# Substitutions in a nanobody designed against a clostridial DUF4829 protein

The target was a DUF4829 domain-containing protein from an unclassified Clostridium, possibly just one domain of it, and the binder was a 116-residue nanobody. All structures and binding changes here came from computational prediction, and none was measured.

Target sequence: MKKLISILISIFLLGNVIYYKHNINMCKDMNYAVNRFFTEGIFNKYKLYKIDSKNVYFSNGEISFLKISGISYNSPYREVTYRVLVKKDSKGIWKIERVYEDNAFEK

Starting nanobody: EVQLVESGGGLVQAGGSLRLSCAASGSISGIYLAGWYRQAPGKQRVVVASIWDSGTTKYSNSVKGRFTISRDNAKNTVYLQMNSLKPEDTAVYYCWLFDDDLNFYWGQGTQVTVSS

The two are predicted to dock like this:
Amino acid sequence: MKKLISILISIFLLGNVIYYKHNINMCKDMNYAVNRFFTEGIFNKYKLYKIDSKNVYFSNGEISFLKISGISYNSPYREVTYRVLVKKDSKGIWKIERVYEDNAFEK
Amino acid sequence: EVQLVESGGGLVQAGGSLRLSCAASGSISGIYLAGWYRQAPGKQRVVVASIWDSGTTKYSNSVKGRFTISRDNAKNTVYLQMNSLKPEDTAVYYCWLFDDDLNFYWGQGTQVTVSS
């Protein structure tokens, strides 16, 4: 009985590790990494209901600069625009490096 | 409004050195990330080097060991020291920069010509 429970726990933990590694590997696609960052997570202060627009303004193959817009999933639940810098690491994985909220008082 | 102004280009013999400068024409919030790319006539632009606010630098393989990117935060200026120049380094060199608010700036370029 105790051995069976231990095996089941190990399979569950292994399954979570495999799932985690798969999701990281999918971030070799910049669009996937950006979409995931802005649409997933329960504690994501940048979360959008959906991405209404995504415009690339600079890319050199190692970094990309984008403006992302959509309705915020967090209060006050209004349209927001973010200036987003993404960076590709040595393994080819894209990660969000910095996010800055664009507003009416900034160019 | 604010633009980057490149300087320091010119004609130099192979094996020589040049130091490029890239200065903001006005006030910026600081240098978060800056770099250089180059473009030869009729060719695609090529990444040269970048420098982050942390001081971390990156170089393309074609210039690694010969070029050094640096910055002076007090002057809002980025430098590219180019040593051991080769004819294949001939191009227009462009500076680009992100400030601390992620505003993007670029310059009009400076010509570097390396003769045999």

Residues are numbered sequentially along each chain, without an antibody numbering scheme.

The starting design sat against the target's β-strands, mainly through CDR3. Its Trp96, Phe98 and Phe104 gathered around target Phe58, with Trp96 also reaching Ile63 and Phe98 reaching Phe65 and Leu85. Binder Leu102 lay against target Arg83, Val84, Leu85, Arg98 and Tyr100, while the backbones of binder Asp100 and Asp101 hydrogen-bonded to target Arg98 and Arg83, respectively.

From CDR1, Tyr32 met target Leu85 and Arg98, and Leu33 met Ile63 and Leu85. From CDR2, Trp52 covered target Ile63, Leu85, Lys87 and Glu97, and Lys58 formed a salt bridge with target Glu62. Framework Val47 touched target Asn60.

Each variant was compared with its parent sequence, the best design up to that point. Substitutions always refer to the binder.

## 1. K58N/N103R

The first variant modeled was K58N/N103R, and it appeared to leave binding unaffected. Asparagine at binder position 58 gave up the salt bridge to target Glu62 and found no steady replacement. In CDR3, Asn103 had only grazed target Arg83, and the longer arginine brought a like charge near it. Binder Leu33 also slipped off target Leu85. These apparent costs were either small or offset, and the starting design remained the parent.

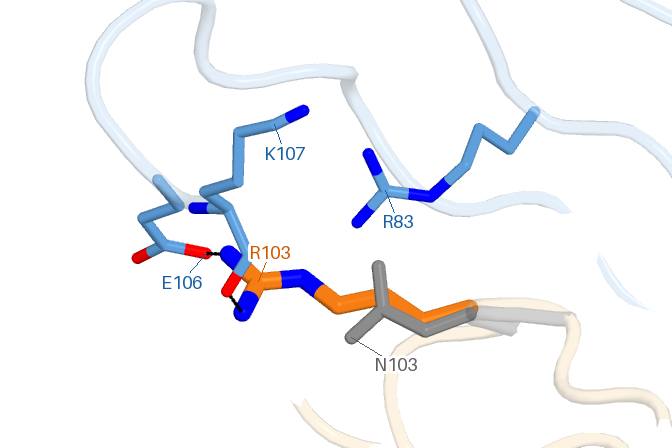
N103R is shown near target Arg83, Glu106 and Lys107, with the old side chain gray, the new one orange and target residues blue. In every panel, a dashed line is a polar contact in that particular model; some don't hold up in repeat predictions, and the text doesn't count them.

## 2. F98Y/L102N

The F98Y/L102N variant, set against the parent sequence, was a far weaker predicted binder. It could not be placed reliably on the target and was dropped. Tyrosine added a hydroxyl where binder Phe98 had met target Phe58, Phe65 and Leu85, and asparagine put an amide where Leu102 had met Val84 and Leu85. Burying polar groups without partners is costly, which may explain the loss.

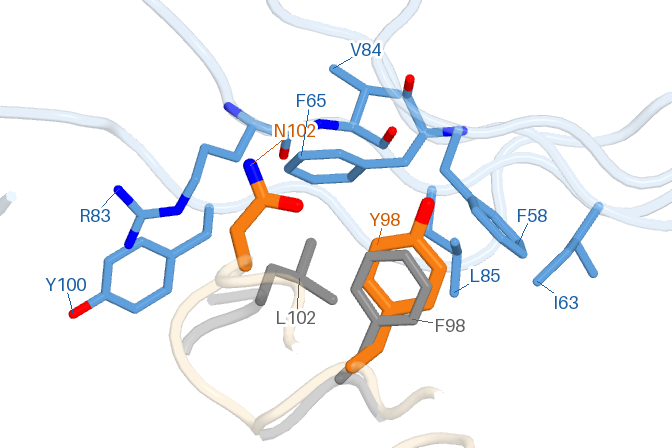
L102N and F98Y are laid onto the parent's pose, among target Phe58, Phe65, Val84 and Leu85.

## 3. W96E/D100W/L102F

With W96E/D100W/L102F in place, computed binding was far weaker than for the parent, which was retained. No dependable pose emerged. Glutamate put a charge where binder Trp96 had covered target Phe58 and Ile63, while bulky rings replaced Asp100 and Leu102 near target Arg98. Either lost hydrophobic packing or crowding could have been responsible.

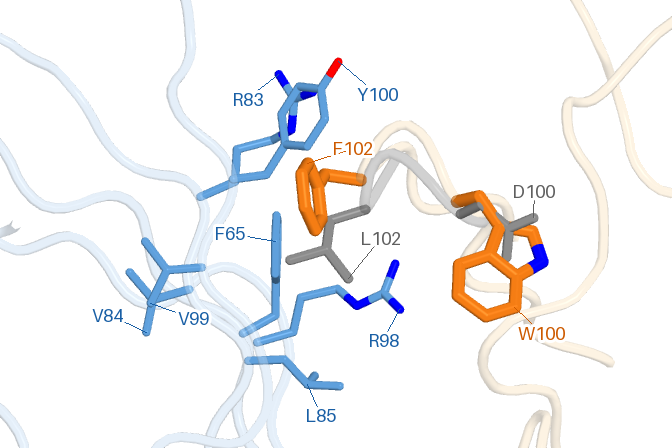
L102F and D100W are overlaid on the parent's pose, near target Arg83, Leu85, Arg98 and Tyr100.

## 4. W52F/F98Y/D101Y

Modeling W52F/F98Y/D101Y suggested impaired binding, so it was set aside. The smaller ring at binder position 52 kept target Ile63 but lost Leu85, Lys87 and Glu97. Binder Tyr98 held target Phe58 and Phe65 but traded Leu85 for Tyr57. Binder Tyr101 kept the backbone hydrogen bond to target Arg83 and lost the packing on Tyr100.

The whole nanobody shifted: its Leu33 moved from target Ile63 and Leu85 to Phe58 and Phe65, and its Val47 left Asn60. Retreat from the surface around target Leu85 plausibly contributed to the decline.

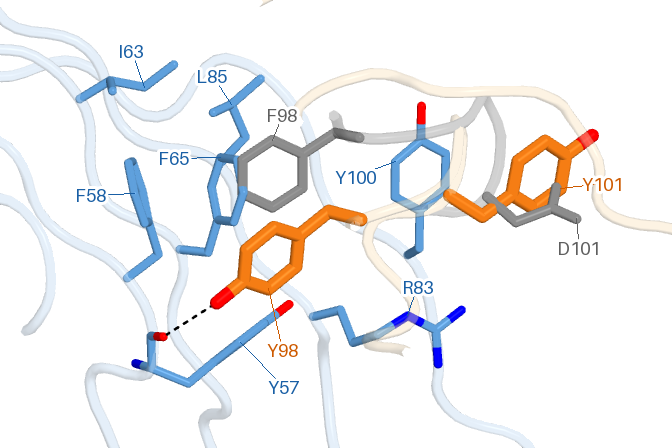
F98Y and D101Y are shown with target Tyr57, Phe58, Phe65, Arg83 and Tyr100.

## 5. L33V/N103R

Set against the parent sequence, L33V/N103R was predicted to be a stronger binder, and it became the new parent. Binder Leu33 had packed against target Ile63 and Leu85, whereas valine only brushed Leu85. Binder Arg103 again sat near the like-charged target Arg83, and binder Tyr32 gained packing on target Glu97. The shorter valine may have let CDR1 settle differently, although neither substitution was tested alone.

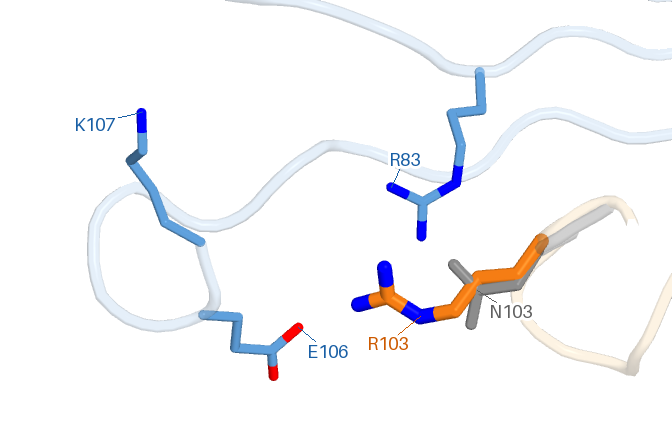
N103R is shown beside target Arg83, Glu106 and Lys107.

## 6. K58R/F98M

With K58R/F98M, predicted binding fell far below that of the parent. The variant had no trustworthy pose and was discarded. Arginine preserved the charge that had paired with target Glu62. Methionine replaced the rigid binder Phe98 with a flexible chain, which may have fitted poorly among target Phe58, Ile63, Phe65 and Leu85.

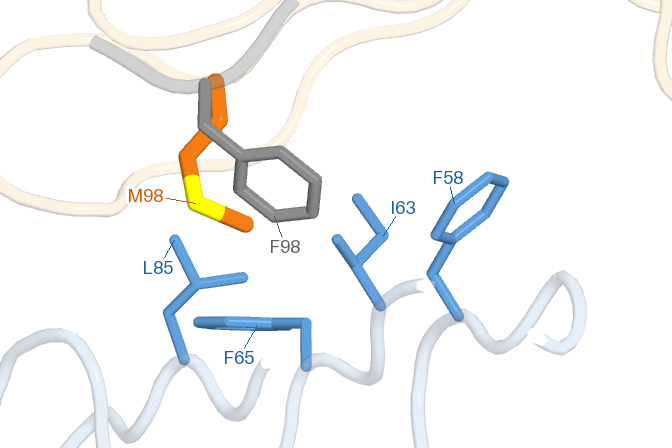
F98M is shown among target Phe58, Ile63, Phe65 and Leu85.

## 7. Y32F/V33H

The next model, Y32F/V33H, appeared to impair binding severely. Its placement was uncertain, and the parent stood. Binder Tyr32 had been hydrogen-bonding to target Glu97, and phenylalanine lacks the hydroxyl suited to that role. Histidine also put a larger, polar ring where Val33 had skimmed target Leu85, so either change could have unsettled CDR1.

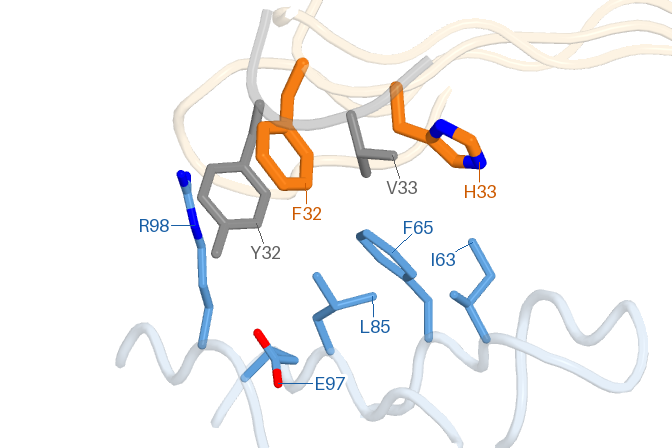
Y32F and V33H are shown near target Ile63, Leu85, Glu97 and Arg98.

## 8. K58N/L102V

The K58N/L102V variant was a stronger predicted binder than the parent sequence, and it took over as parent. The salt bridge to target Glu62 disappeared again. Binder Val102 kept the leucine's contacts with target Arg83 and Arg98, lost Val84, Leu85 and Tyr100, and gained Phe65 and a backbone hydrogen bond to Arg83.

Nearby, binder Arg103 now packed on target Arg83 and binder Phe104 reached Phe65, although Trp52 lost target Leu85. Valine is compact and favors an extended backbone, so it may have drawn CDR3 closer to the target strand. Its effect was not separated from that of K58N.

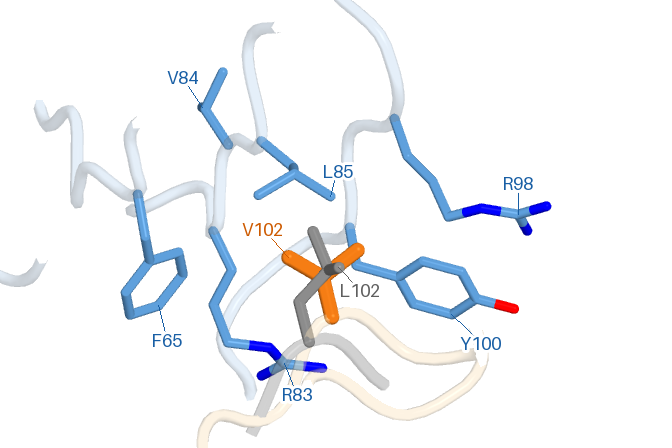
L102V is shown with target Phe65, Arg83, Val84, Leu85, Arg98 and Tyr100.

## 9. R103I/F104L

With R103I/F104L in place, modeled binding was far weaker, and the parent was kept. No credible pose was found. In the parent, binder Arg103 formed a salt bridge with target Glu106, which may have offset its closeness to Arg83. Isoleucine could not make that bridge, and leucine removed the ring that binder Phe104 had laid against target Phe58 and Phe65.

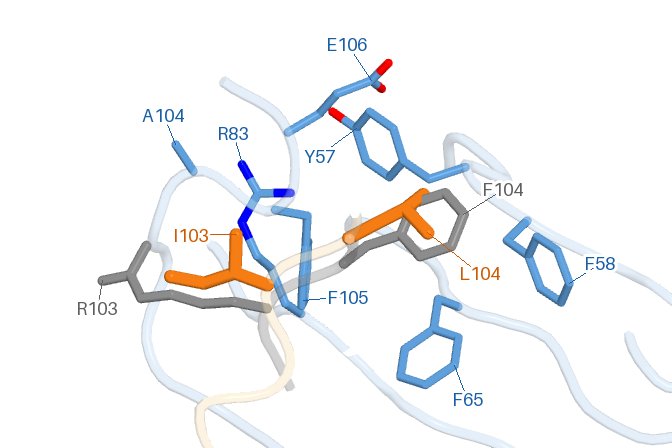
F104L and R103I are shown near target Phe58, Phe65, Arg83 and Glu106.

## 10. Y32M/W52Y

When Y32M/W52Y was modeled, it appeared to weaken binding greatly. It lacked a reliable pose and went no further. Methionine removed binder Tyr32's ring and hydroxyl, while tyrosine offered less surface than Trp52 had spread over target Ile63, Lys87 and Glu97. Both original residues touched target Glu97, so that edge of the interface may have lost its support.

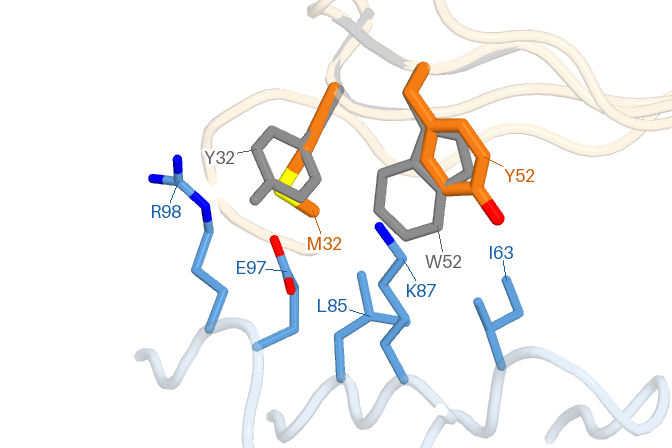
W52Y and Y32M are laid onto the parent's pose, beside target Ile63, Leu85, Lys87, Glu97 and Arg98.

## 11. Y32W/R103S/F104Y

Against the parent sequence, Y32W/R103S/F104Y was computed to be a far weaker binder. It too had no convincing pose and was dropped. Tryptophan changed the ring size and hydrogen-bond geometry beside target Glu97, serine gave up the salt bridge to Glu106, and tyrosine added a hydroxyl near target Phe58 and Phe65. Their separate costs could not be distinguished.

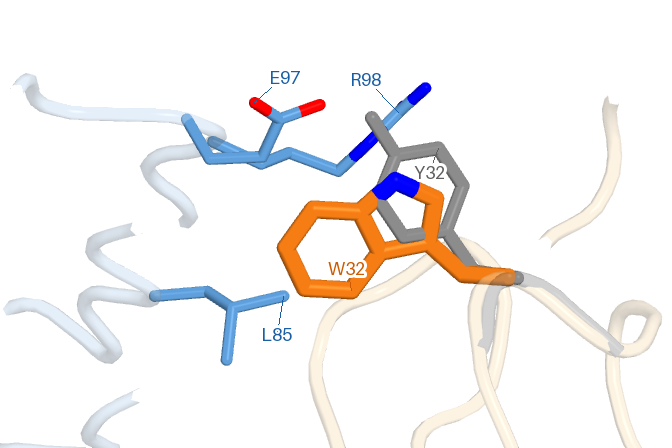
Y32W is overlaid on the parent's pose, next to target Leu85, Glu97 and Arg98.

## 12. F98L/F104Q

With F98L/F104Q, expected binding was far below the parent's, so neither substitution was kept. The model could not settle on a pose. Both binder phenylalanines had contacted target Phe58 and Phe65, and removing them together, one for a polar glutamine, probably left that hydrophobic patch poorly covered.

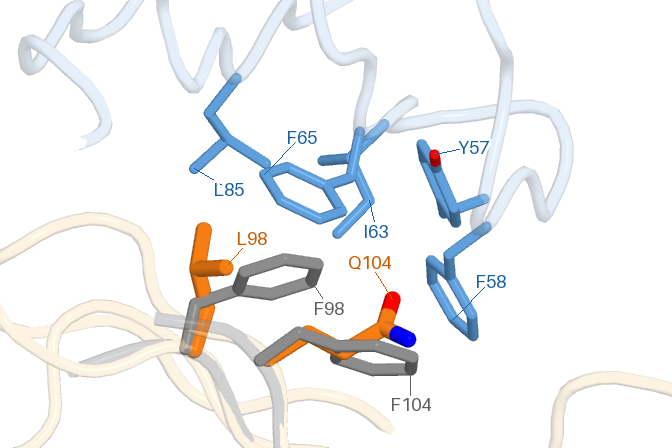
F98L and F104Q are placed on the parent's pose, near target Phe58, Ile63, Phe65 and Leu85.

## 13. V33A/F98H

The V33A/F98H model pointed to severely impaired binding. Its pose was unreliable, and the parent was unchanged. Alanine trimmed a binder residue that only skimmed target Ile63 and Leu85. Histidine kept a ring at binder position 98, but its polar nitrogens may have been ill suited to the greasy surface there.

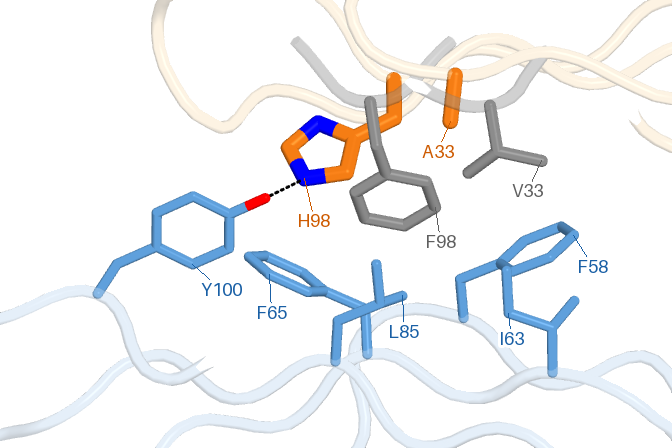
F98H and V33A are shown with target Phe58, Ile63, Phe65 and Leu85.

## 14. F98Y/F104Y

Compared with the parent sequence, F98Y/F104Y was a far weaker predicted binder and was not carried forward. No secure placement was found, although only hydroxyls had been added. This suggested that the surface around target Phe58 and Phe65 had little room for them, or no partners to offer.

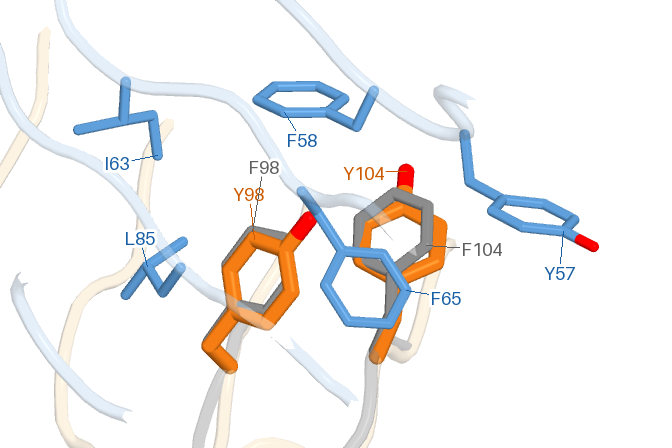
F98Y and F104Y are laid onto the parent's pose, beside target Tyr57, Phe58, Phe65 and Leu85.

## 15. W96L/D101T

With W96L/D101T in place, computed binding was far weaker, and the parent remained. The pose was again in doubt. Leucine was hydrophobic but offered less surface than binder Trp96 to target Phe58 and Ile63. Binder Asp101 had hydrogen-bonded to target Tyr100 and, through its backbone, to Arg83. Threonine could in principle keep the backbone bond, but it removed a negative charge near that arginine.

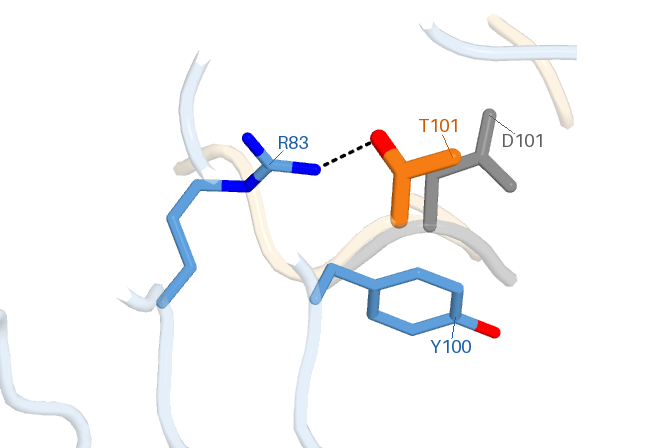
D101T is shown beside target Arg83 and Tyr100.

## 16. Y32M/R103K

Modeled together, Y32M/R103K appeared to impair binding greatly. The pair gave no dependable pose and was discarded. Lysine kept a charge that could pair with target Glu106, though without arginine's flat guanidinium group. Methionine could not reproduce binder Tyr32's hydrogen bond to target Glu97, a plausible cost shared with variant 10.

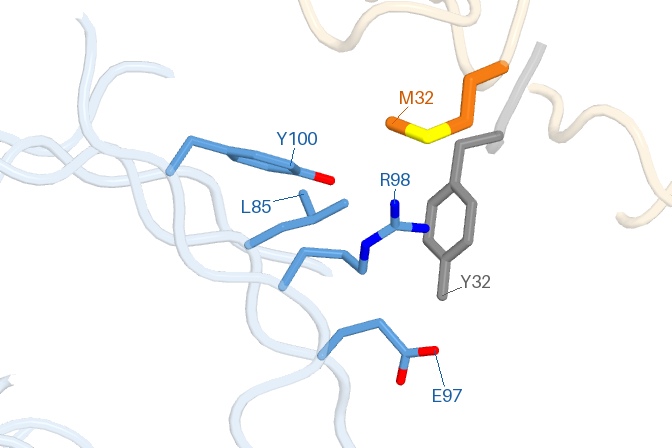
Y32M is shown near target Leu85, Glu97, Arg98 and Tyr100.

## 17. G30S/F98I/D99T

The G30S/F98I/D99T variant was predicted to bind more strongly than the parent sequence, and all three substitutions were kept. Binder positions 30, in CDR1, and 99, in CDR3, made no steady target contact before or after. Binder Ile98 retained only target Leu85, giving up Phe58, Ile63 and Phe65, while binder Val102 gained target Val84.

The contacts alone did not explain the gain. The β-branched isoleucine and threonine may have favored a suitable CDR3 shape, and serine may have stiffened CDR1. An aromatic ring at binder position 98 was evidently dispensable in this setting.

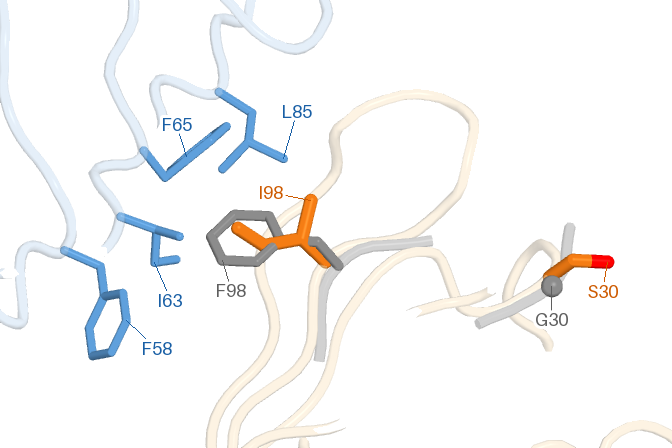
F98I and G30S are shown, with target Phe58, Ile63, Phe65 and Leu85.

## The final design and the target's preferences

Variant 17 was the best overall, carrying G30S/L33V/K58N/F98I/D99T/L102V/N103R. Its predicted binding was far stronger than the starting design's, and its interface was modeled with confidence.

Final nanobody: EVQLVESGGGLVQAGGSLRLSCAASGSISSIYVAGWYRQAPGKQRVVVASIWDSGTTNYSNSVKGRFTISRDNAKNTVYLQMNSLKPEDTAVYYCWLITDDVRFYWGQGTQVTVSS

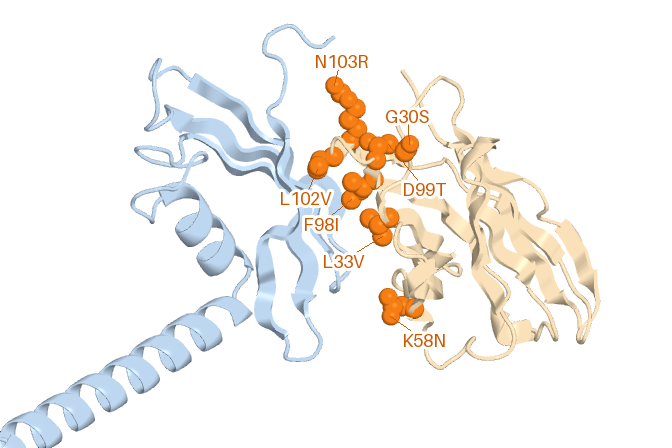
The final complex is shown with the target pale blue, the binder pale orange and the side chains that differ from the start as orange spheres.

Because substitutions always came in groups, the preferences at single positions remain inferences. The predictions favored hydrophobic cover for target Phe58, Ile63, Phe65 and Leu85, supplied by binder Trp96, Phe104 and Ile98. At the neighboring edge, they favored binder Trp52 across target Ile63, Lys87 and Glu97, and Tyr32 packing on Leu85 and Arg98 while hydrogen-bonding to Glu97.

Along CDR3, they favored backbone hydrogen bonds from binder Asp100 to target Arg98, and from Asp101 and a compact Val102 to target Arg83. In the final model, binder Asp101 also formed a salt bridge with target Arg83, and binder Arg103 formed one with Glu106. A modest valine suited binder position 33, and the salt bridge to target Glu62 was expendable.

The predictions disfavored variants with polar side chains at binder positions 96, 98, 102 or 104, and every variant that replaced Tyr32, Trp52, Trp96 or Phe104. Hydrophobicity alone was no guarantee at position 98, where methionine and leucine appeared only in far weaker predicted binders and isoleucine appeared in the best.